A tryptophan sits at the very end of the target sequence, on a surface it shares with a proline-bearing loop and helices lined with alanine and leucine. The target is a cytidine/deoxycytidylate deaminase-like protein from Gallaecimonas pentaromativorans, and a 78-residue minibinder faces it with two helices. Every structure and binding effect here is computed, not measured.

The target sequence: MPVIVRHLTPNNALQPGYATAQVLAQETVLHFAAVRGTNVGIGPASCCAALAVQPTHQFPALPGQGFGVAFGNSQVAAGGLDQGPVGNHAERCALTAAGNNHLALTNPAVMFVELAPCNGCLNWLEGNGGGVANPYDFGPHGDTLNVWYAFDYPDVNQALQAFHLLPIDQQQAAVALW

The starting binder: SNEVRERTFVVEAESAAERRAQLEEILIEVMAEVFEDLEAGRMSERTFNGNIGDTIEELQAAARRSRRRLVIRIRIHF

Structure prediction before any mutation:
């Protein structure tokens, strides 16, 4: 059971990783606010992803939680820092960052991503595709990754951009309804 | 210049979880709809933020109500 994708919504509250995904979704709000202010390549159309990791000194456990977080962002501005396959996909960036820091994932492994992964990203997550490989094994004989998303078609770009234009407290309030 | 669009949603749910899931769907739909108004130039950014903020407040209030059937009216200002 390699990669399982679910909409972050109360109807899925009994599925593995729901509570963790809710925490990760709130953390992406704070993360996006921080990186948007300091990185010209990240704007309203950018996607954020958050991966739950076993705590380390540099990735300490969140208050009240048993896990730390590794983040990833897509970049949408012309001339962005990373135009390759990894840099254009938040979920790939999060896993690559965790792998570069030699982080162990939680059990179950849980990721929140704002936009539902496309087929190319799903293939990459499962160990297929070109370019820089996924540092973790979620193939047929590997671990299971639980991927939770907020926005999907048909309105994915419009709803995401609307969400990112809100003040931080309104973004947090919206996530609390999930 | 002072126009108001009103959207009416009926929420019927047997549980708090089902109710919140329907409220989330309403929020996503309204955010996408109002963003189109902003992009088309029919709405200022300040008015856009007010409309979504008001929608979130209305949906939060609805989430606290324990009724099986709710009628939610969202007013979008221009």
């Amino acid at each position: 059971m390699p990669v399982i994708v679910r909409h972050l919504t109360p109807n899925n509250a009994l599925q593995p990783g729901y509570a963790t995904a809710q925490v990760l979704a709130q953390e992406t709000v704070l993360h996006f606010a921080a990186v948007r202010g300091t990185n010209v390549g990240i704007g309203p159309a950018s996607c954020c992803a958050a991966l739950a990791v076993q705590p380390t000194h540099q990735f300490p456990a969140l208050p009240g939680q048993g896990f730390g977080v590794a983040f990833g962002n897509s970049q949408v501005a012309a001339g962005g820092l990373d135009q390759g396959p990894v840099g254009n996909h938040a979920e790939r960036c999060a896993l690559t960052a965790a792998g570069n820091n030699h982080l162990a994932l939680t059990n179950p492994a849980v990721m929140f991503v704002e936009l539902a992964p496309c087929n190319g990203c799903l293939n990459w997550l499962e160990g297929n595709g070109g370019g820089v490989a996924n540092p973790y094994d979620f193939g047929p004989h590997g671990d299971t990754l639980n991927v939770w998303y907020a926005f999907d078609y048909p309105d994915v770009n419009q709803a995401l951009q609307a969400f990112h234009l809100l003040p931080i407290d309104q973004q947090q309030a919206a996530v609390a309804l999930w | 210049s002072n126009e108001v669009r009103e959207r009416t949603f009926v929420v019927e749910a047997e549980s708090a979880a089902e109710r919140r899931a329907q409220l989330e769907e309403i929020l996503i739909e309204v955010m996408a709809e109002v963003f189109e108004d902003l992009e088309a130039g029919r709405m200022s950014e300040r008015t856009f933020n007010g409309n979504i903020g008001d929608t979130i407040e209305e949906l939060q209030a609805a989430a606290r109500r324990s009724r099986r059937r709710l009628v939610i009216r969202i007013r979008i200002h221009f």

In each round, a script mutates the current lead, the best design so far. Mutations come in pairs, so their individual effects can only be inferred.

Q: Round 1 brings I28L and L59M. Would dropping them mean missing a better binder?

A: No, predicted binding declines. On helix 1, I28 grazes target H7, A150, F151 and A159, while leucine settles against F151. On helix 2, M59 firms up a faint contact with target L177. Closer packing sounds helpful, so the contacts don't explain the loss.

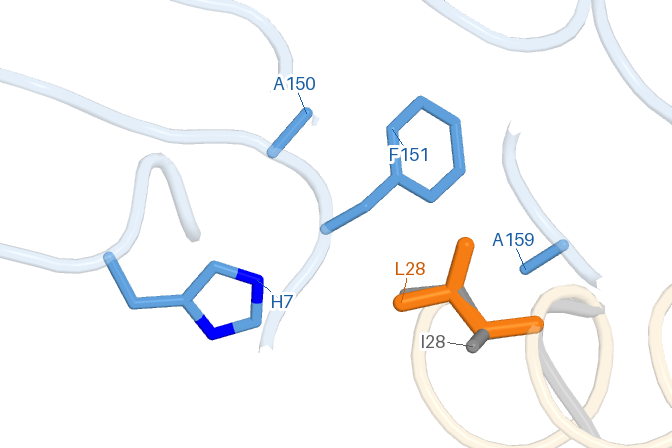
I28L beside target H7, A150, F151 and A159, with the old side chain gray, the new one orange and target residues blue. Dashes in these pictures mark polar contacts in a single prediction; a bond that most other predictions lack is treated as absent in the text.

Q: Would the F35S and L38I variant outcompete the current lead?

A: No, it is predicted to lose badly. On helix 1, F35 lies across target Q158, Q161, A162 and L165, and L38 brushes L165. The variant cannot be placed reliably, but a small, polar serine probably leaves that broad patch uncovered.

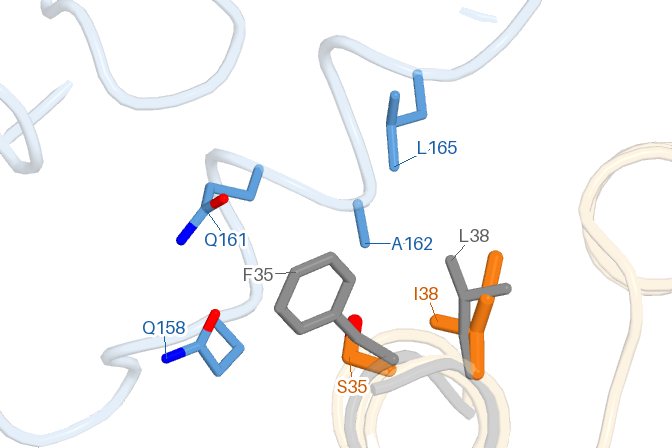
F35S and L38I with target Q158, Q161, A162 and L165.

Q: Is the M31I and F48Y variant predicted to bind more strongly?

A: No, it appears far weaker, with no dependable binding geometry. In the lead, M31 on helix 1 nestles against target F151, A162 and F163, and F48 on helix 2 against A162 and L165. A branched isoleucine or an added hydroxyl may fit this greasy surface poorly.

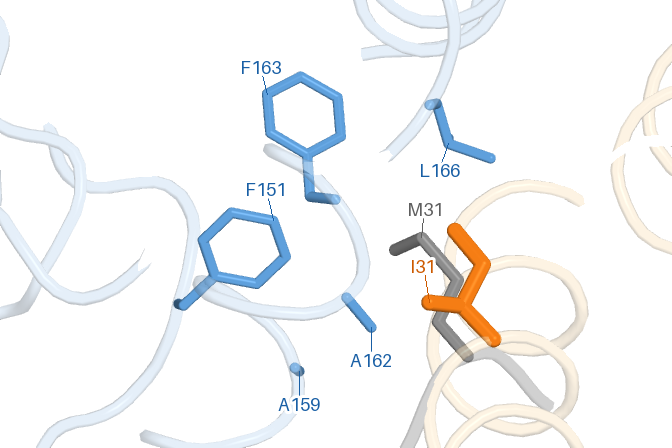
M31I with target F151, A162, F163 and L166.

Q: Would skipping A21N and E36A mean missing a better binder?

A: No, modelled binding falls. On helix 1, N21 keeps alanine's contact with target N11 and adds a hydrogen bond to T9, but binder E24 stops packing against that threonine. A36 gives up a light touch on target Q158. The new bond may not repay the disturbance nearby.

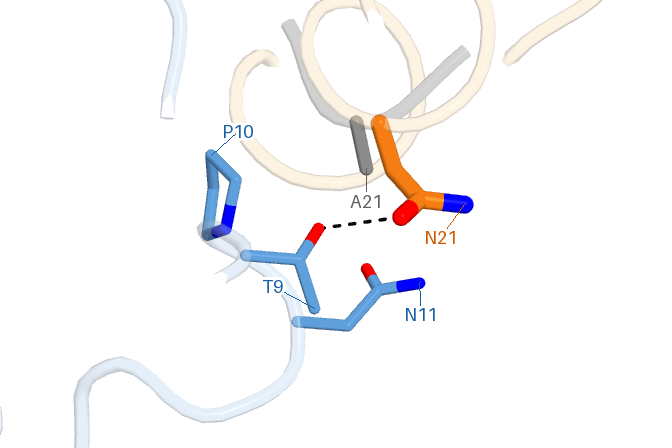
A21N with target T9, P10 and N11.

Q: Would L27N with I52L beat the current lead to the target?

A: No, it is expected to lose by a wide margin, and its placement is uncertain. In the lead, L27 on helix 1 meets target A174, and I52 on helix 2 meets target L166. Putting a polar amide into one hydrophobic contact while reshaping the other plausibly loosens the interface.

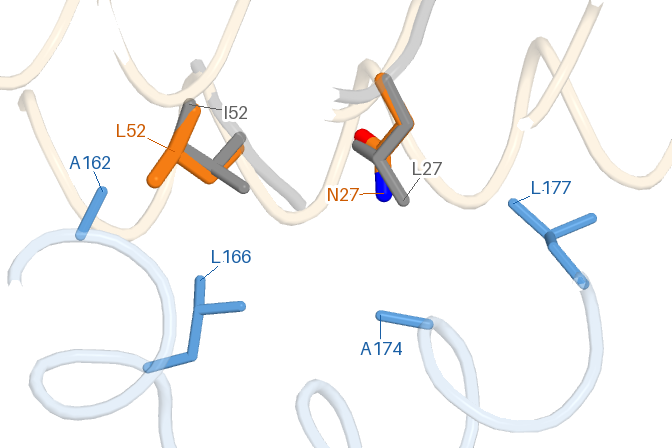
I52L and L27N with target A162, L166, A174 and L177.

Q: Are M31I and E45I predicted to strengthen binding?

A: No, it looks much weaker, and no trustworthy complex emerges. E45 on helix 2 has no lasting target contact to lose. Suspicion therefore falls on M31I, shared with round 3: isoleucine may lack methionine's flexible reach toward target A162 and F163.

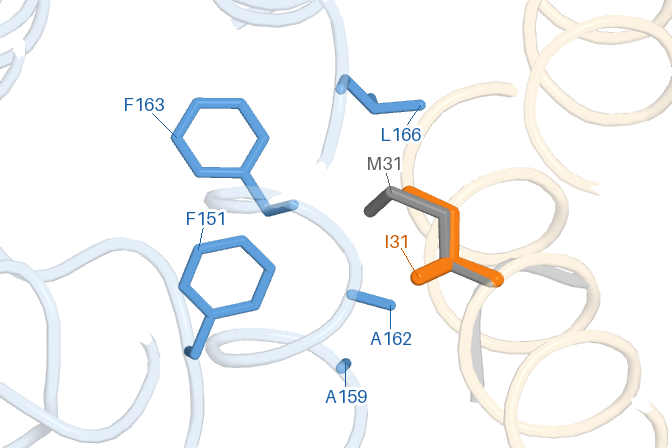
M31I among target F151, A159, A162, F163 and L166.

Q: Would anything better be lost by leaving out T8V and F35L?

A: No, predicted binding weakens. T8, on the binder's first strand, makes no steady contact with the target, while F35L removes an interface ring. Leucine may cover less of the target helix, though the modelled arrangement is too uncertain to tell.

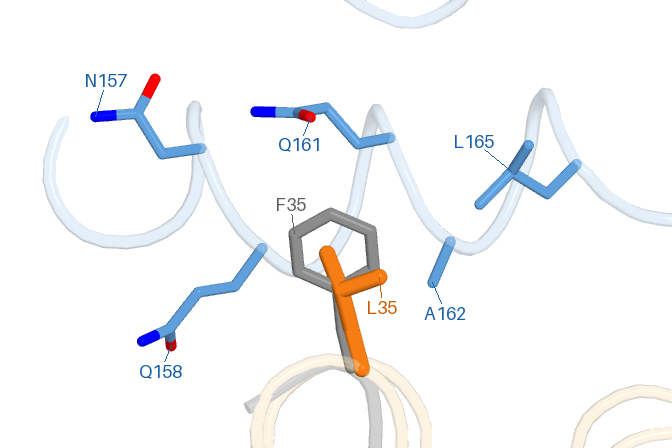
F35L with target Q158, Q161, A162 and L165.

Q: Would the M43I and N49Q variant outcompete the current lead?

A: Yes, it is predicted to, and both mutations carry forward. On helix 2, N49 only skims target L165, L166, P167 and Q170. Glutamine, one carbon longer, hydrogen-bonds to the L165 backbone and rests against P167. That reach is the likelier cause, since binder loop position 43 has no steady contact before or after.

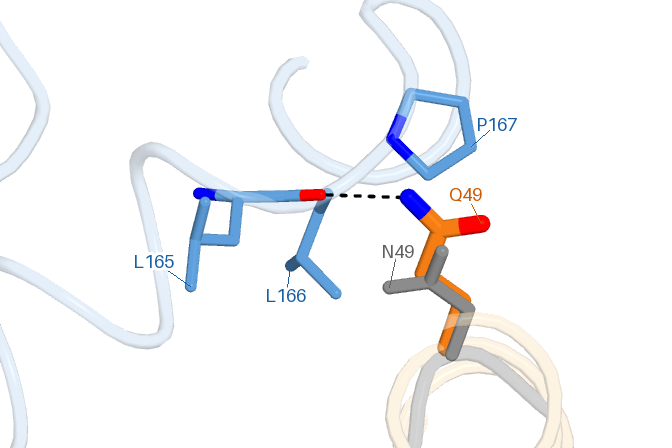
N49Q with target L165, L166 and P167.

Q: Is the E24Q and E36A variant predicted to bind more strongly?

A: Yes, it appears far stronger and becomes the current lead. On helix 1, Q24 keeps glutamate's hydrogen bonds to target H7 and T9 and its packing against T9 and the terminal W178. It also bonds to the backbone of target L8, plausibly because an amide can donate a hydrogen bond where a carboxylate cannot.

Meanwhile, binder A36 grazes target Q158, and binder F48 gains contact with target L166. E36A was also in round 4's losing pair, which points toward E24Q without isolating it.

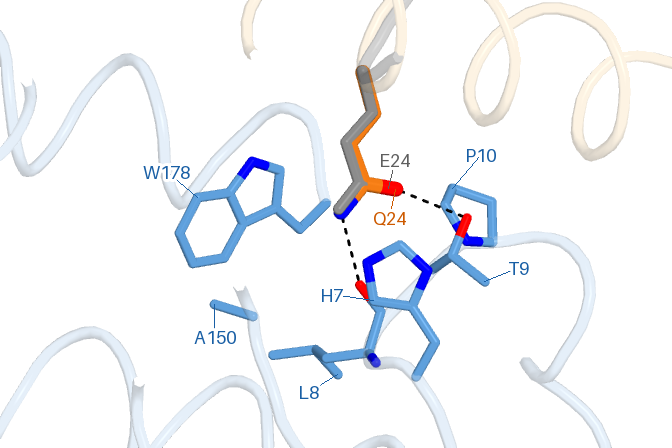
E24Q with target H7, L8, T9 and W178.

Q: Would dropping A32F and E39R cost us a better binder?

A: No, predicted binding is about the same, so the lead stands. On helix 1, F32 presses against target D155 and A159, and R39 hydrogen-bonds to target Q158, where the old side chains make only glancing contacts. Binder Q49 adds a backbone hydrogen bond with target Q170. Why these additions bring no gain is unclear.

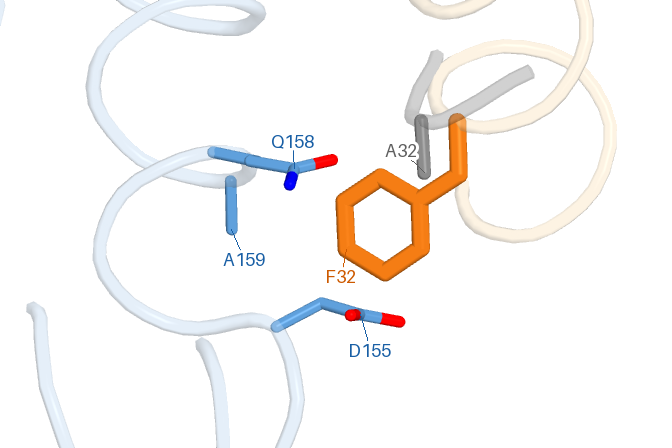
A32F with target D155, Q158 and A159.

Q: Would I28E with E39M win the target from the current lead?

A: Yes, the prediction favors it, and it takes over as lead. E28 trades isoleucine's packing against target F151 for light contact with H7, A150 and F151, while M39 just brushes target Q158, as glutamate does.

Elsewhere, binder R20 gains a hydrogen bond to target Y18 and packing against L177, and binder A21 meets target P10. Binder Q24 loses its bond to H7, and M31 its packing against F151. Helix 1 may be settling differently, to the benefit of its N-terminal end.

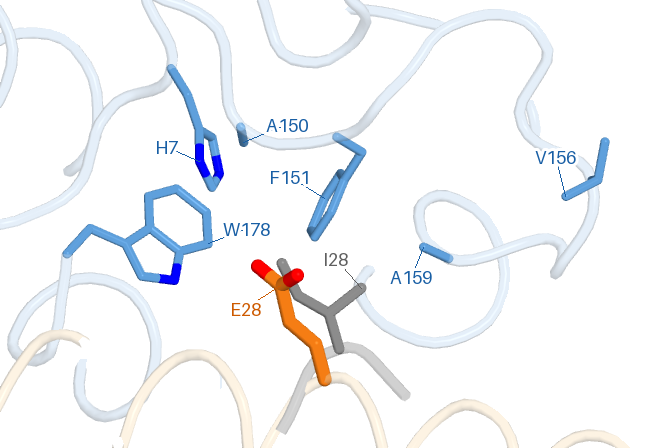
I28E with target H7, A150, F151 and W178.

Q: Are L27M and E45W predicted to tighten binding?

A: No, it appears far weaker. Binder L27 spans target A174 and L177, but methionine holds only A174. W45, for all its bulk, still just grazes target L165. Binder M31 also loses target L166, and Q49 loses the backbone hydrogen bond it has with target Q170 in the lead. Together with round 5, this suggests that position 27 needs leucine's shape.

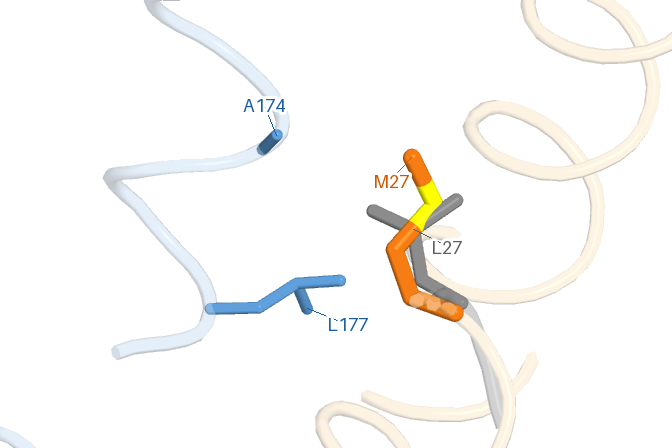
L27M with target A174 and L177.

Q: Would passing over E18N and F35Y mean missing an improvement?

A: No, computed binding is comparable, and neither is kept. On helix 1, N18 turns a faint contact with target N11 into a hydrogen bond. Y35 covers target Q158, Q161, A162 and L165 just as phenylalanine does, which suggests that the shared ring is what matters.

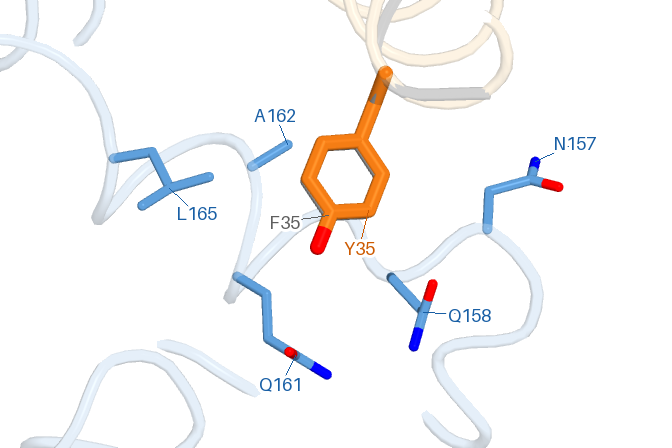
F35Y with target Q158, Q161, A162 and L165.

Q: Would the A17Y and Q60H variant outcompete the current lead?

A: Plausibly not; the models look evenly matched, and the lead stays. On helix 1, Y17 keeps target P10 and reaches A13. On helix 2, Q60 skims target A173, whereas histidine bonds to its backbone and leans on L177. Binder L27 loses that same leucine, perhaps cancelling the gains.

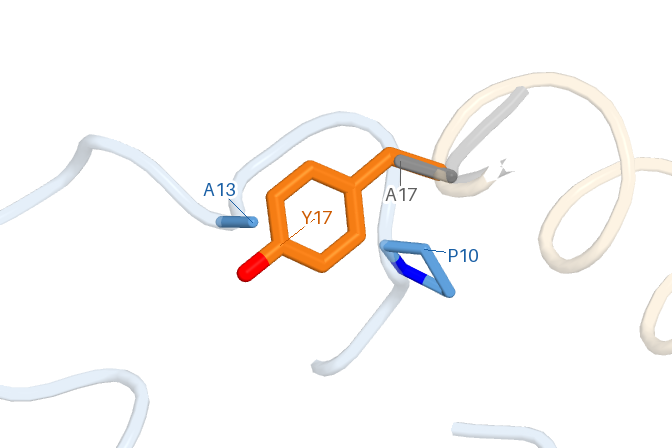
A17Y with target P10 and A13.

Q: Is the E18T and E28W variant predicted to bind more strongly?

A: No, it appears weaker. Both positions go from light to firm contact: T18 hydrogen-bonds to target N11, and W28 lies against target F151 and W178. But binder R20 loses its hydrogen bonds to target Y18 and the L177 backbone, along with its L177 packing. Bulk at position 28 may pry that anchor loose.

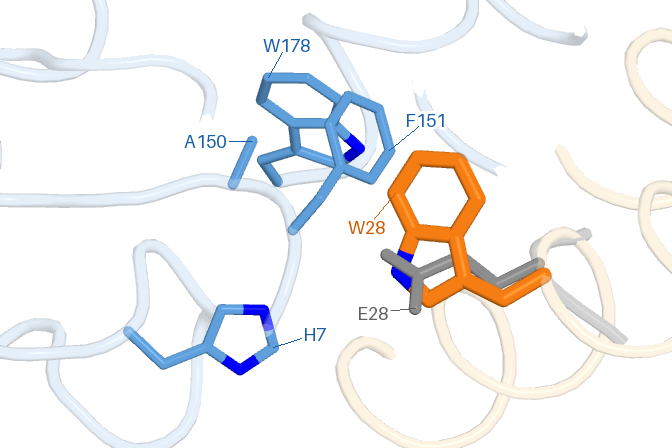
E28W with target H7, A150, F151 and W178.

Q: Would setting aside F35L and F48I mean losing a better binder?

A: No, expected binding declines. L35 keeps target Q158 and Q161 but lets go of A162 and L165. I48 gives up target A162 and L166 and merely brushes L165. Binder E28 and M31 pick up target F151, while L27 loses target L177 and M31 loses L166. The smaller side chains seem unable to fill in for the rings.

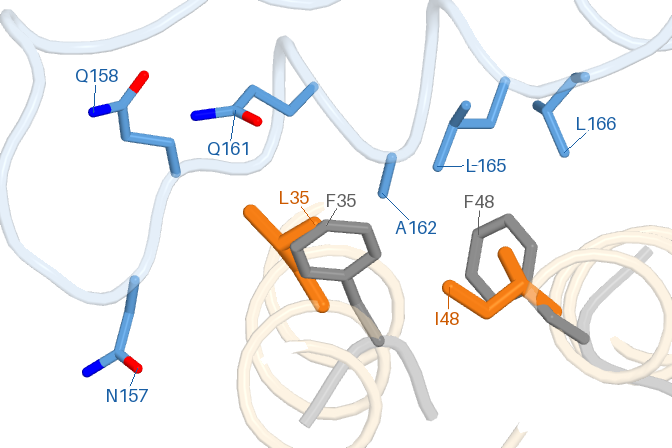
F35L and F48I with target Q158, Q161, A162, L165 and L166.

Q: Would F35H with G53L outcompete the current lead?

A: No, it is predicted to lose. H35 hydrogen-bonds to target Q158 and still contacts A162, but sheds Q161 and L165. On helix 2, L53 presses against target Q170, which glycine hardly touches, and binder Q49 loses its backbone bond there. Binder E28 gains target F151. A smaller, polar ring and crowding near Q170 could both contribute.

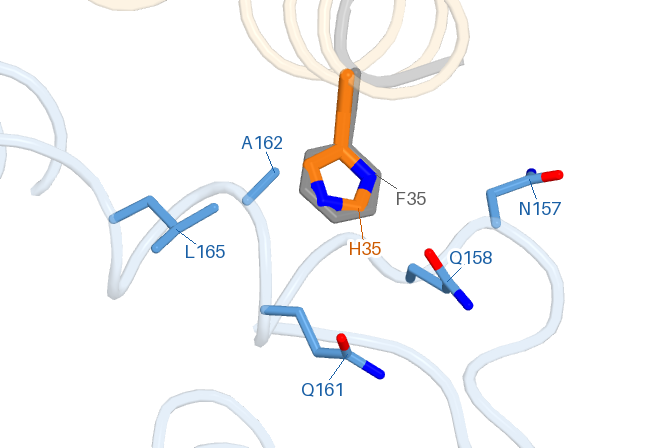
F35H with target Q158, Q161, A162 and L165.

The best design is the lead from round 11, carrying E24Q, I28E, E36A, E39M, M43I and N49Q. It is predicted to bind far better than the start, with a confidently modelled interface.

Its sequence: SNEVRERTFVVEAESAAERRAQLQEILEEVMAEVFADLMAGRISERTFQGNIGDTIEELQAAARRSRRRLVIRIRIHF

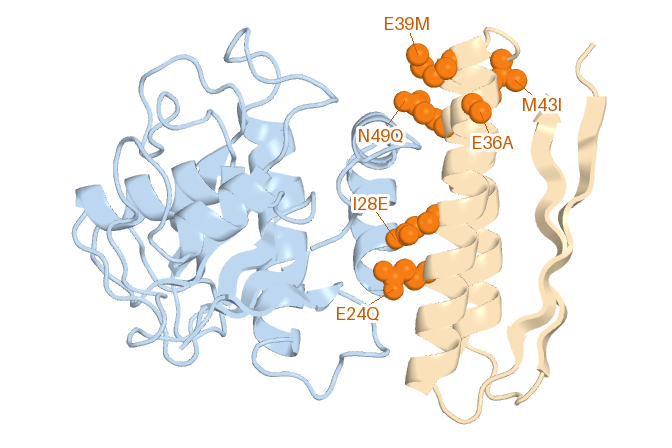
The whole final complex, with the target pale blue, the binder pale orange and side chains that differ from the start as orange spheres.

For this target, the predictions favor a hydrophobic center on the binder. That means leucine at 27 against target A174 and L177, methionine at 31 against A162, F163 and L166, and phenylalanine or tyrosine at 35 across Q158, Q161, A162 and L165. Binder F48, I52 and I56 complete the surface from helix 2.

Around that center, they favor long polar side chains that reach the target's backbone: arginine at 20 for L177 and W178, glutamine at 24 for L8, and glutamine at 49 for L165. At binder position 28, the design with a lightly touching glutamate fares best.

They disfavor designs with smaller side chains at 35, isoleucine at 31, tryptophan at 28, or the replacements tried at 27 and 48, though each of these comes paired with another mutation. Extra contacts alone do not reliably improve predicted binding, especially when an existing anchor slips as they form.